# Designing a minibinder against a bacterial transposase

The target is a bacterial IS200/IS605 family transposase.

Target sequence: MSQSLSAVYVHLVFSTKLRQPFFRDEGVGEELHAYLGGIARQLGCPPIRIGGAEDHVHVLASLGRTITLAEWVKELKRVSTLWLKERGRKWHDFQWQGGYAAFSVSQSNLAQVAEYVATQEEHHRKLSFEDELRALLRKHNIVFDERHLWD

Starting binder: DEEFRWVVLAFEDGVILFLELRSSDGSDPPRQAVFEVVDGELRLIDGEVSPREQEAARRVLRLAFPPQ

Co-folded model of the target and the binder:
């Protein structure tokens, strides 16, 4: 089996509306990550690793050739919102934050990024989406007005 | 063979695209360009852009967003 040279790997990050900690302490995070993986696979974007914390998710996957990044994120959010809201009254007000961050990932860095995503829940239970995004932007040497990221 | 990296930051009111180009041997510092996406078009807001970097940014734009 060989990997296509046209493959595009993406590390996608997005958070709950107002960074509300909807995924804290109920095992719902693991179920959500598995569900997102299923959606991504159905969209032709095979997941490599999915993780997250109480208020955000990380998706590492290859982006399929028949879907754009924006369409992919929109569908991931749409279907997962429906699924979460079916879980009960607690989830009636659930919303994802509008927007997202997406980072290209080279083939040589896939294993490193996959490990980073896999360890999110263990090491980042107390870190906010904001702190993790700042760390990622710093790693990529990006300077930006952070107020646009939070609203 | 130069290494090409990009980042898309999408907000409710706009999109920022970061583009980084490295030399194939790593001897030169990476070059960066920052674009704002306005009405489906790229507007450079930081850094320097060559025709190669402009073309790379347009490829990312097409990968990231459906045509209007």
């Amino acid at each position: 089996m060989s990997q296509s040279l046209s493959a595009v790997y993406v590390h996608l990050v997005f958070s709950t509306k107002l960074r509300q900690p909807f995924f804290r302490d109920e095992g719902v995070g693991e179920e959500l990550h598995a569900y997102l993986g299923g959606i991504a696979r159905q969209l032709g974007c095979p997941p490599i690793r999915i993780g997250g914390a109480e208020d955000h998710v990380h998706v590492l996957a290859s982006l399929g050739r028949t879907i754009t990044l924006a369409e992919w994120v929109k569908e991931l959010k749409r279907v997962s919102t429906l699924w979460l809201k079916e879980r009960g009254r607690k989830w009636h007000d659930f919303q994802w934050q509008g927007g997202y961050a997406a980072f290209s990932v080279s083939q040589s860095n896939l294993a490193q990024v996959a490990e980073y995503v896999a360890t999110q829940e263990e090491h980042h239970r107390k870190l906010s989406f904001e702190d993790e995004l700042r760390a990622l932007l710093r790693k990529h040497n990006i300077v930006f007005d952070e107020r646009h990221l939070w609203d | 063979d130069e290494e090409f990296r990009w980042v898309v930051l999408a907000f409710e009111d706009g999109v920022i695209l970061f583009l980084e180009l490295r030399s194939s041997d790593g001897s030169d510092p990476p070059r960066q360009a920052v674009f704002e996406v306005v009405d489906g078009e790229l507007r450079l807001i930081d850094g320097e852009v060559s025709p190669r970097e402009q073309e790379a940014a347009r490829r990312v734009l097409r990968l990231a967003f459906p045509p209007q």

All structures and binding outcomes here are computed, and none is measured.

## Mutant 1

Problem: In the binder, Arg5 (first strand) hydrogen-bonds to target His140, while loop residues Glu12 and Phe65 respectively graze target Lys17 and rest against target Ala70. Does combining R5Q, E12D and F65R make a better binder?

Solution: No, a far poorer one is predicted, so the starting design remains the current lead. All three new residues only skim the target. Lost packing may explain this, but no replacement is isolated.

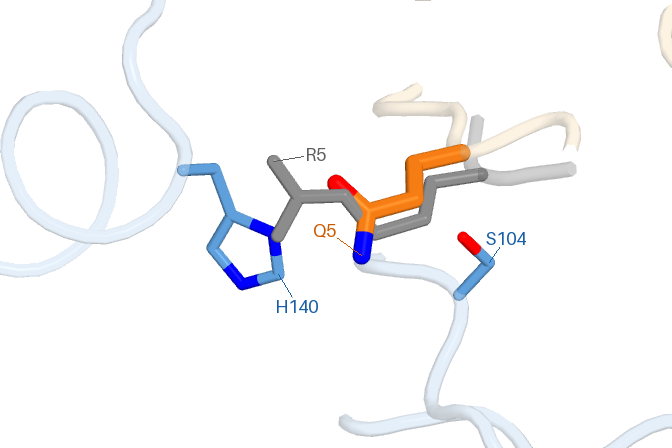
R5Q, with the old side chain gray, the new one orange, and target Ser104 and His140 blue. In every panel, a dashed line is a polar contact in that particular model; the discussion ignores those that don't recur across predictions.

## Mutant 2

Problem: What is the verdict on R5N, which changes only the binder arginine bonded to target His140?

Solution: Indifferent, with no real change predicted. Asn5 gives up His140 and merely brushes target Ser104, suggesting that the hydrogen bond is dispensable.

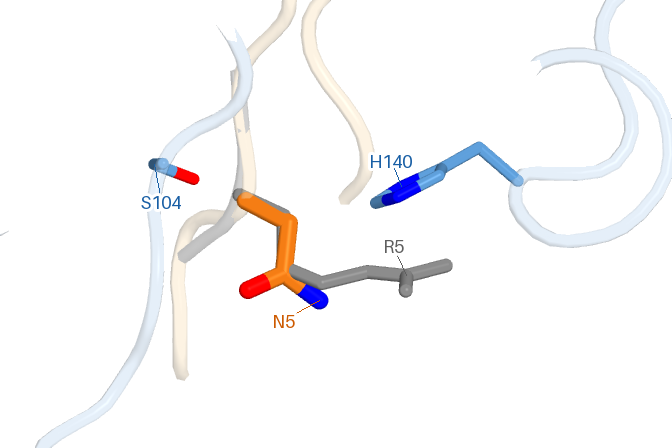
R5N beside target Ser104 and His140.

## Mutant 3

Problem: The binder's helical Leu63 nestles against target Val8 and Leu63. Would L63E, with R5T near target His140 and E12P near target Lys17, beat the current lead?

Solution: Probably not; it is predicted to fall far short. Thr5 grazes target Ser104, and Pro12 meets target Gly98. Glu63 keeps a backbone hydrogen bond to target Leu69 but loses the packing. A charge facing this nonpolar patch is one plausible cause.

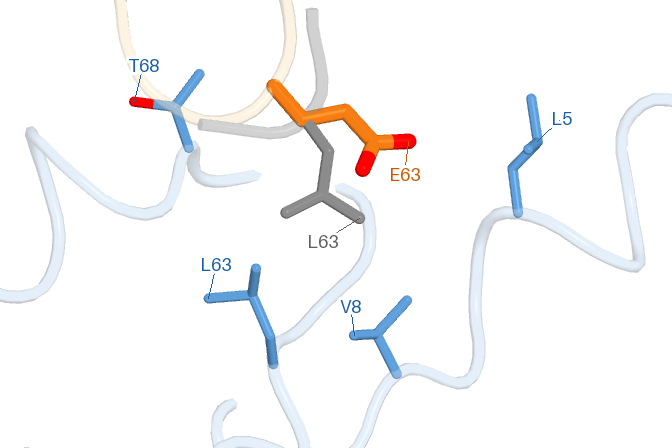
L63E with target Leu5, Val8, Leu63 and Thr68.

## Mutant 4

Problem: Binder Glu12 lightly touches target Lys17, Gln97 and Asp151. Is E12R predicted to strengthen or weaken binding?

Solution: It is predicted to weaken it greatly. Arg12 finds no lasting contact. Repulsion from target Lys17 is possible, though such faint contacts hardly explain so large a loss.

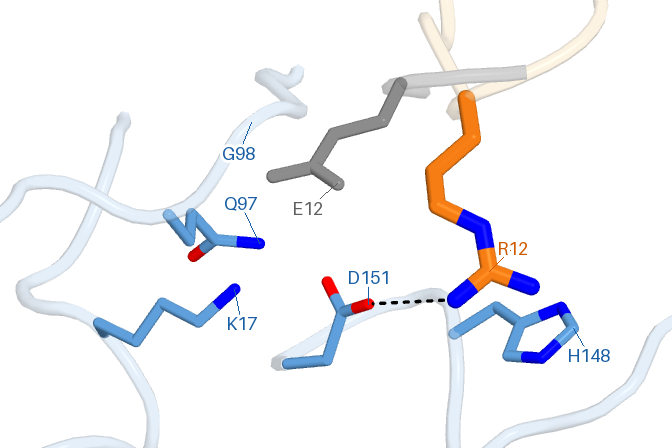
E12R near target Lys17, Gln97 and Asp151.

## Mutant 5

Problem: Ala10, on the binder's first strand, lies against target Tyr100 and pairs with its backbone. Does A10I compromise binding?

Solution: Yes, predicted binding is severely compromised. Ile10 keeps those contacts and adds target Gly99, but Arg5 loses its bond to target His140 and Phe11 its packing against target His148. The bulkier side chain may shift the strand.

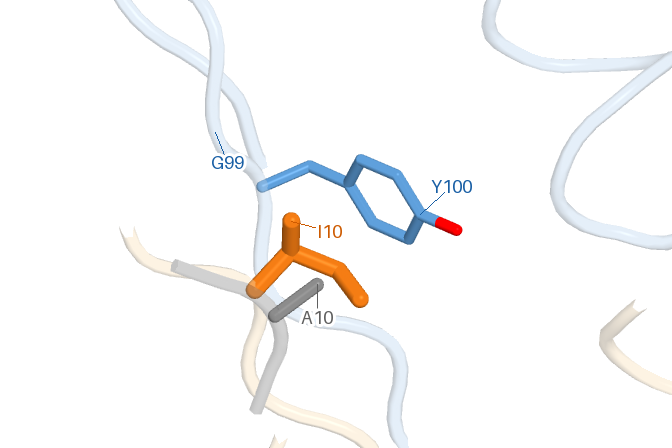
A10I beside target Gly99 and Tyr100.

## Mutant 6

Problem: Binder Phe11, on the first strand, contacts target Phe144, His148 and Leu149. Ala10 meets target Tyr100, and binder Leu63 meets target Val8. Would a mutant with A10S, F11V and L63V bind better or worse?

Solution: Far worse, by prediction, and it cannot be placed reliably on the target. Shrinking two hydrophobic side chains may remove needed packing, but no contacts are available to check this.

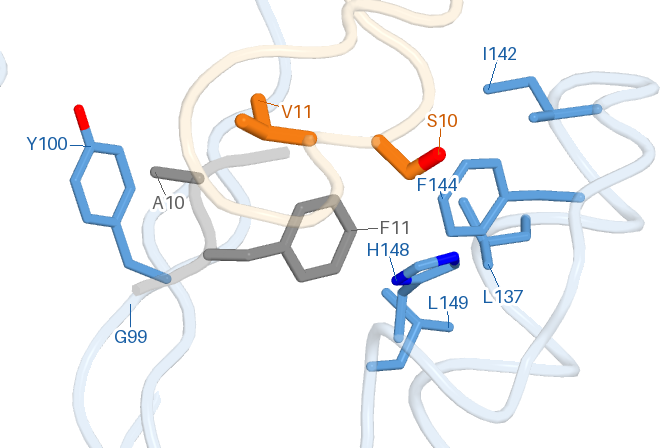
F11V and A10S, overlaid on the current lead's pose, near target Tyr100, Phe144 and Leu149.

## Mutant 7

Problem: Binder Val8, on the first strand, touches target Leu69 and pairs with the backbone of target Ala102. Does V8I make a better binder?

Solution: Yes, a better one is predicted, and V8I joins the current lead. Ile8 preserves the pairing while its packing moves to target Tyr100. The extra carbon probably improves the fit, while the branched shape still suits a strand.

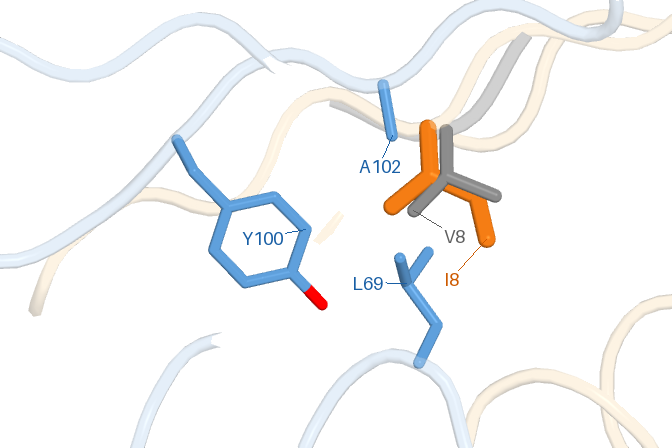
V8I among target Leu69, Tyr100 and Ala102.

## Mutant 8

Problem: Leu9, on the binder's first strand, sits against target Ala101 and Leu137. What is the verdict on L9K?

Solution: Unfavorable, with much weaker predicted binding and no dependable bound arrangement. Burying a charged lysine among nonpolar residues is probably too costly.

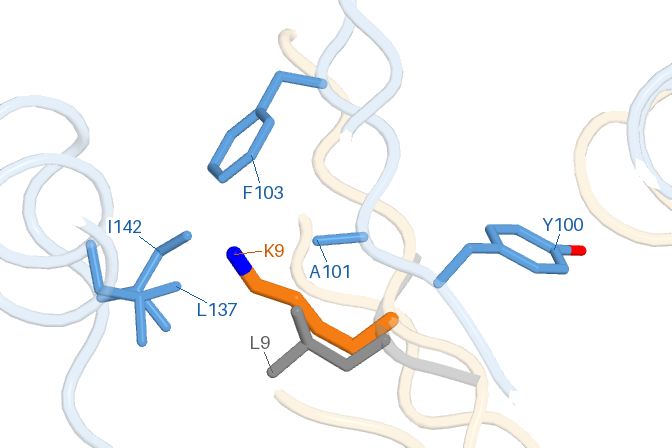
L9K, overlaid on the current lead's pose, near target Ala101, Phe103 and Leu137.

## Mutant 9

Problem: Binder Arg5 now only brushes target Ser104. Would R5T beat the current lead?

Solution: Probably not; they are predicted to be about even, and Arg5 stays. Thr5 makes the same glancing contact, again suggesting that this side chain contributes little.

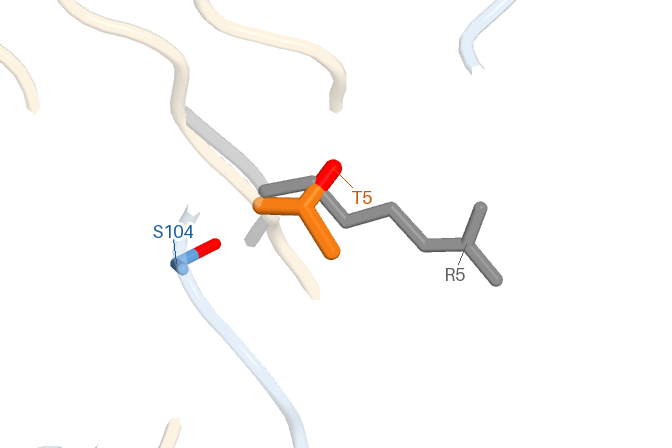
R5T beside target Ser104.

## Mutant 10

Problem: In the binder, Ala10 touches target Tyr100, Phe18 (second strand) touches target Ile142, and Asp46 (fourth strand) has no stable target partner. Do A10G, F18L and D46R together strengthen or weaken binding?

Solution: They are predicted to weaken it. Leu18 still reaches target Ile142, and Arg46 hydrogen-bonds to the backbone of target Val143. Gly10 retains only its backbone bond, so lost packing may outweigh the gain.

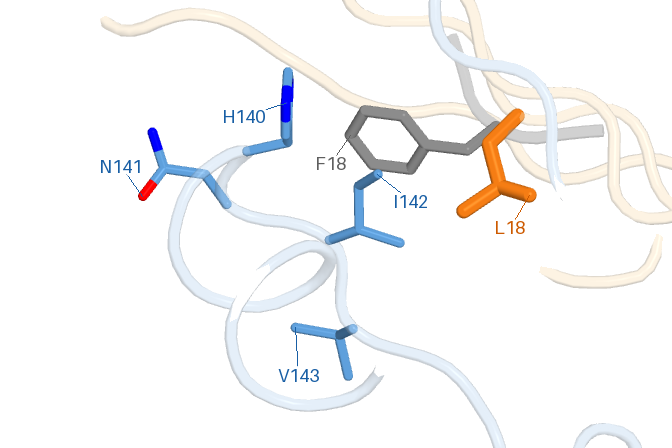
F18L near target Ile142 and Val143.

## Mutant 11

Problem: The binder's helical Ala64 touches target Leu69 and shares a backbone bond with target Ala70. On the second strand, Phe18 meets target Ile142 and Glu20 grazes target Asn141. Do F18L, E20Y and A64L compromise binding?

Solution: Yes, predicted binding drops sharply. Leu18 and Tyr20 both contact target Ile142, but Leu64 loses the backbone bond, and Leu9 slips from target Leu137. The binder may sit differently, though the blame cannot be apportioned.

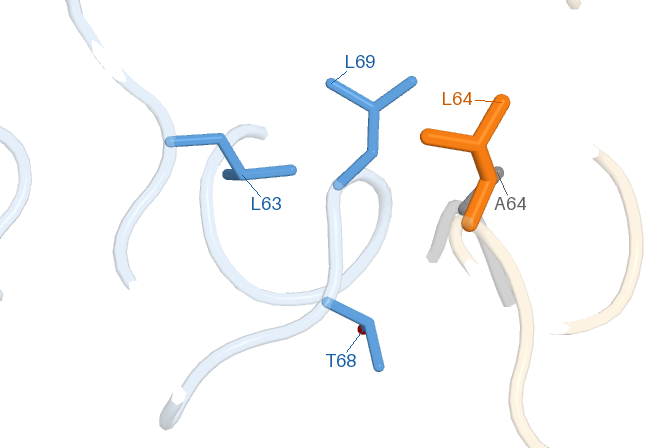
A64L with target Leu63, Thr68 and Leu69.

## Mutant 12

Problem: Binder Phe18 leans on target Ile142. Would the F18D mutant bind better or worse?

Solution: Much worse, by prediction. Asp18 still touches that residue, while Glu12 loses a salt bridge it makes with target Lys17 in the current lead. A small, charged carboxylate probably covers isoleucine poorly.

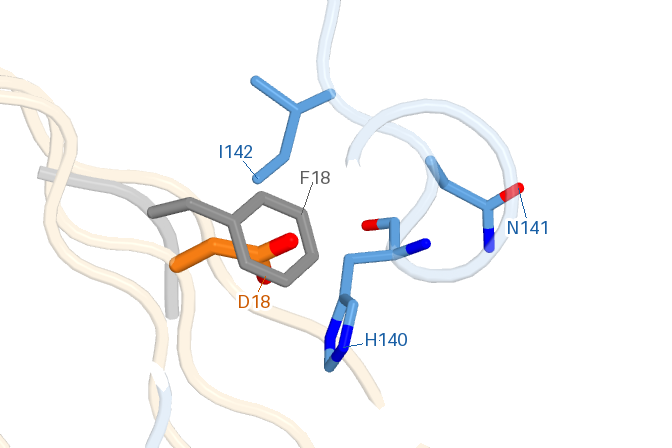
F18D beside target His140, Asn141 and Ile142.

## Mutant 13

Problem: In the binder's loops, Glu2 contacts target Ser106 and hydrogen-bonds to target Ser108, while Pro66 rests on target Thr68 and Glu71. Helical Arg62 grazes target Thr68. Do E2V, R62L and P66V make a better binder?

Solution: No, a poorer one is predicted. Val2 disengages, and Leu62 and Val66 only skim target Thr68. Losses near both ends of the chain may contribute.

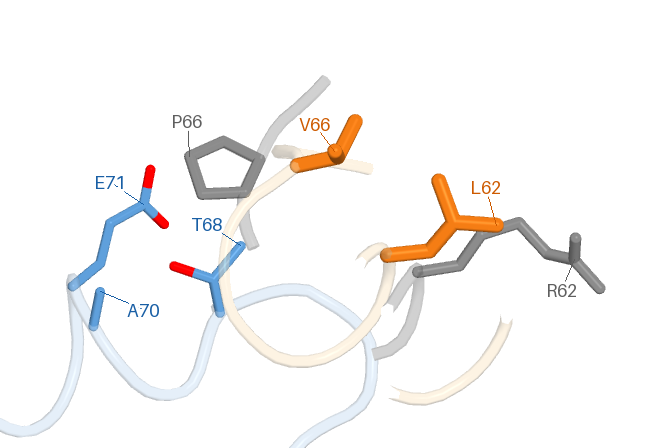
P66V and R62L near target Thr68, Ala70 and Glu71.

## Mutant 14

Problem: Binder Leu19 (second strand) and Asp46 lack lasting target contacts, and Glu20 just reaches target Asn141. What is the verdict on L19M, E20Y and D46R together?

Solution: Favorable, with stronger predicted binding, so all three join the current lead. Tyr20 lies against target His140 and hydrogen-bonds to its backbone, while Met19 and Arg46 make no consistent contact. Tyrosine's ring and hydroxyl offer a plausible explanation, but E20Y is not isolated, and it also appears in the unsuccessful mutant 11.

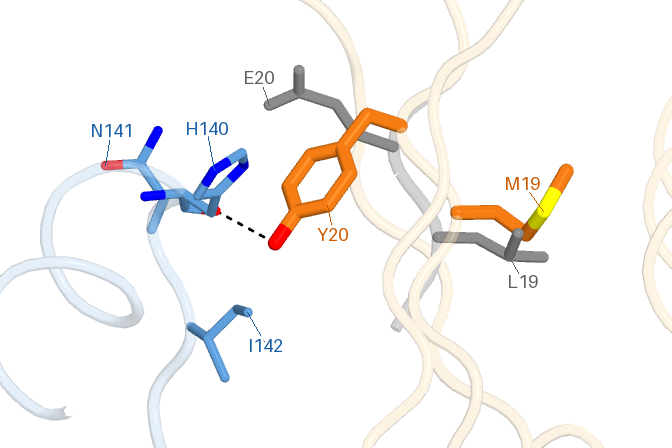
E20Y and L19M with target His140, Asn141 and Ile142.

## Mutant 15

Problem: Binder Ala10, Phe11 and Phe18 touch target Tyr100, Phe144 and Ile142, respectively. Would A10G, F11R and F18L together beat the current lead?

Solution: Probably not; predicted binding falls far short. Gly10 keeps only its backbone bond, Arg11 leaves target Phe144, and Leu18 moves onto it. Disrupted hydrophobic packing is a likely shared cause.

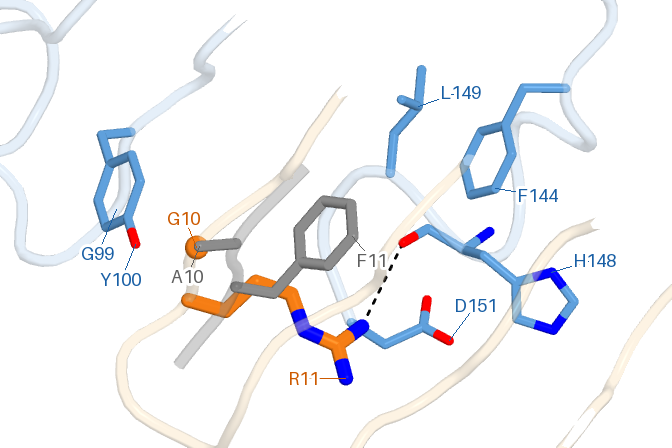
F11R and A10G near target Tyr100, Phe144 and His148.

## Mutant 16

Problem: Binder Arg5 grazes target Ser104 and His140, Ala10 meets target Tyr100, and Glu12 now rests on target Gly98. Do R5T, A10G and E12P strengthen or weaken binding?

Solution: They are predicted to weaken it. Thr5 brushes target Ser104 and Pro12 stays against target Gly98, but Gly10 loses alanine's packing. Since R5T alone is neutral in an earlier lead, suspicion falls on the glycine or proline.

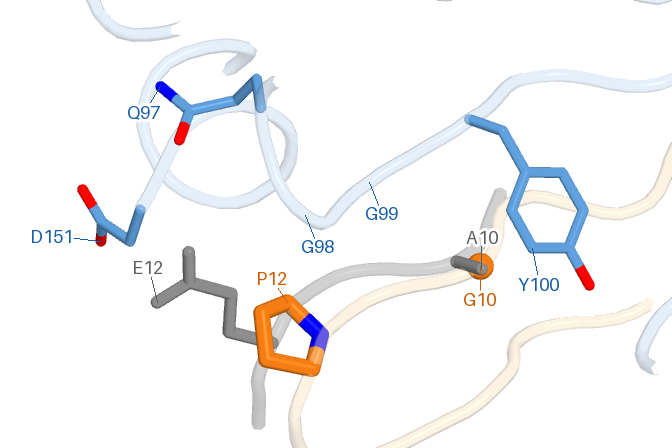
E12P and A10G beside target Gly98, Gly99 and Tyr100.

## Mutant 17

Problem: Binder Ala10 packs and pairs with target Tyr100. Does A10G alone compromise binding?

Solution: Yes, predicted binding suffers badly, and no trustworthy placement emerges. Glycine removes a methyl group and may loosen the strand. The contacts do not explain why mutants 10 and 16, which include A10G, lose less.

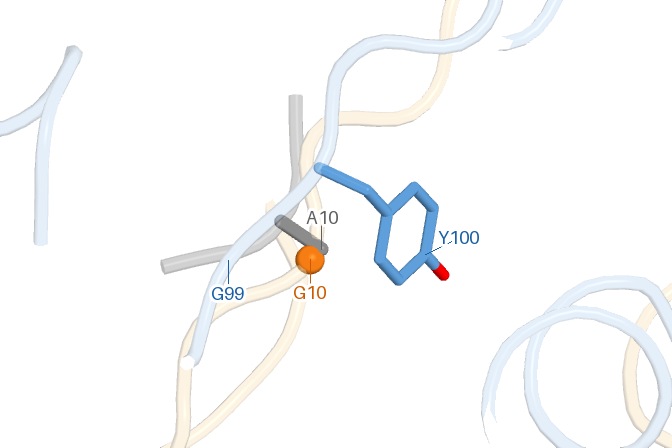
A10G with target Gly99 and Tyr100.

## The final design

The best design overall is mutant 14, which carries V8I, L19M, E20Y and D46R. It has a confidently modelled interface and is predicted to bind better than the start.

Final sequence: DEEFRWVILAFEDGVILFMYLRSSDGSDPPRQAVFEVVDGELRLIRGEVSPREQEAARRVLRLAFPPQ

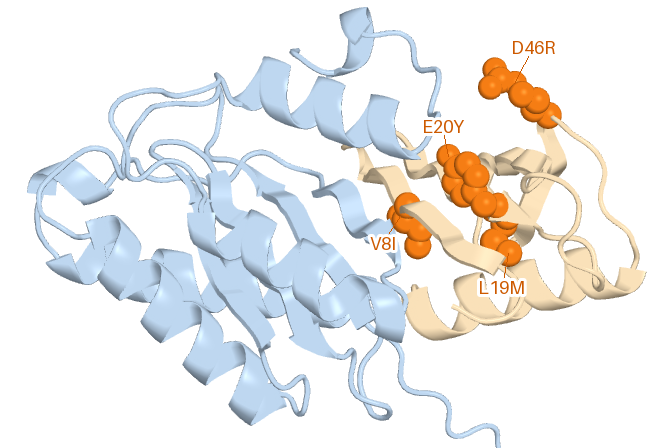
The final complex, with the target pale blue, the binder pale orange, and side chains that differ from the start as orange spheres.

## What this target wants

The predictions favor a binder strand whose positions 6, 8 and 10 pair with the backbones of target Ser104, Ala102 and Tyr100. Along it, isoleucine outperforms valine at 8, and alanine at 10 beats both glycine and isoleucine. Trp6 and Val7 also pack against the target, but are never varied.

They also favor hydrophobic Leu9, Phe11 and Phe18 facing target Leu137, Phe144 and Ile142, possibly helped by Tyr20 against target His140. Binder Leu63, Ala64, Phe65 and Pro66 hold a second patch around target Leu69 and Ala70 and seem worth keeping, though they are changed only in combinations. Binder position 5 tolerates asparagine or threonine.

The predictions argue against lysine at binder position 9, aspartate at 18 and arginine at 12, and more tentatively against shrinking or charging the hydrophobic side chains at 11 and 63.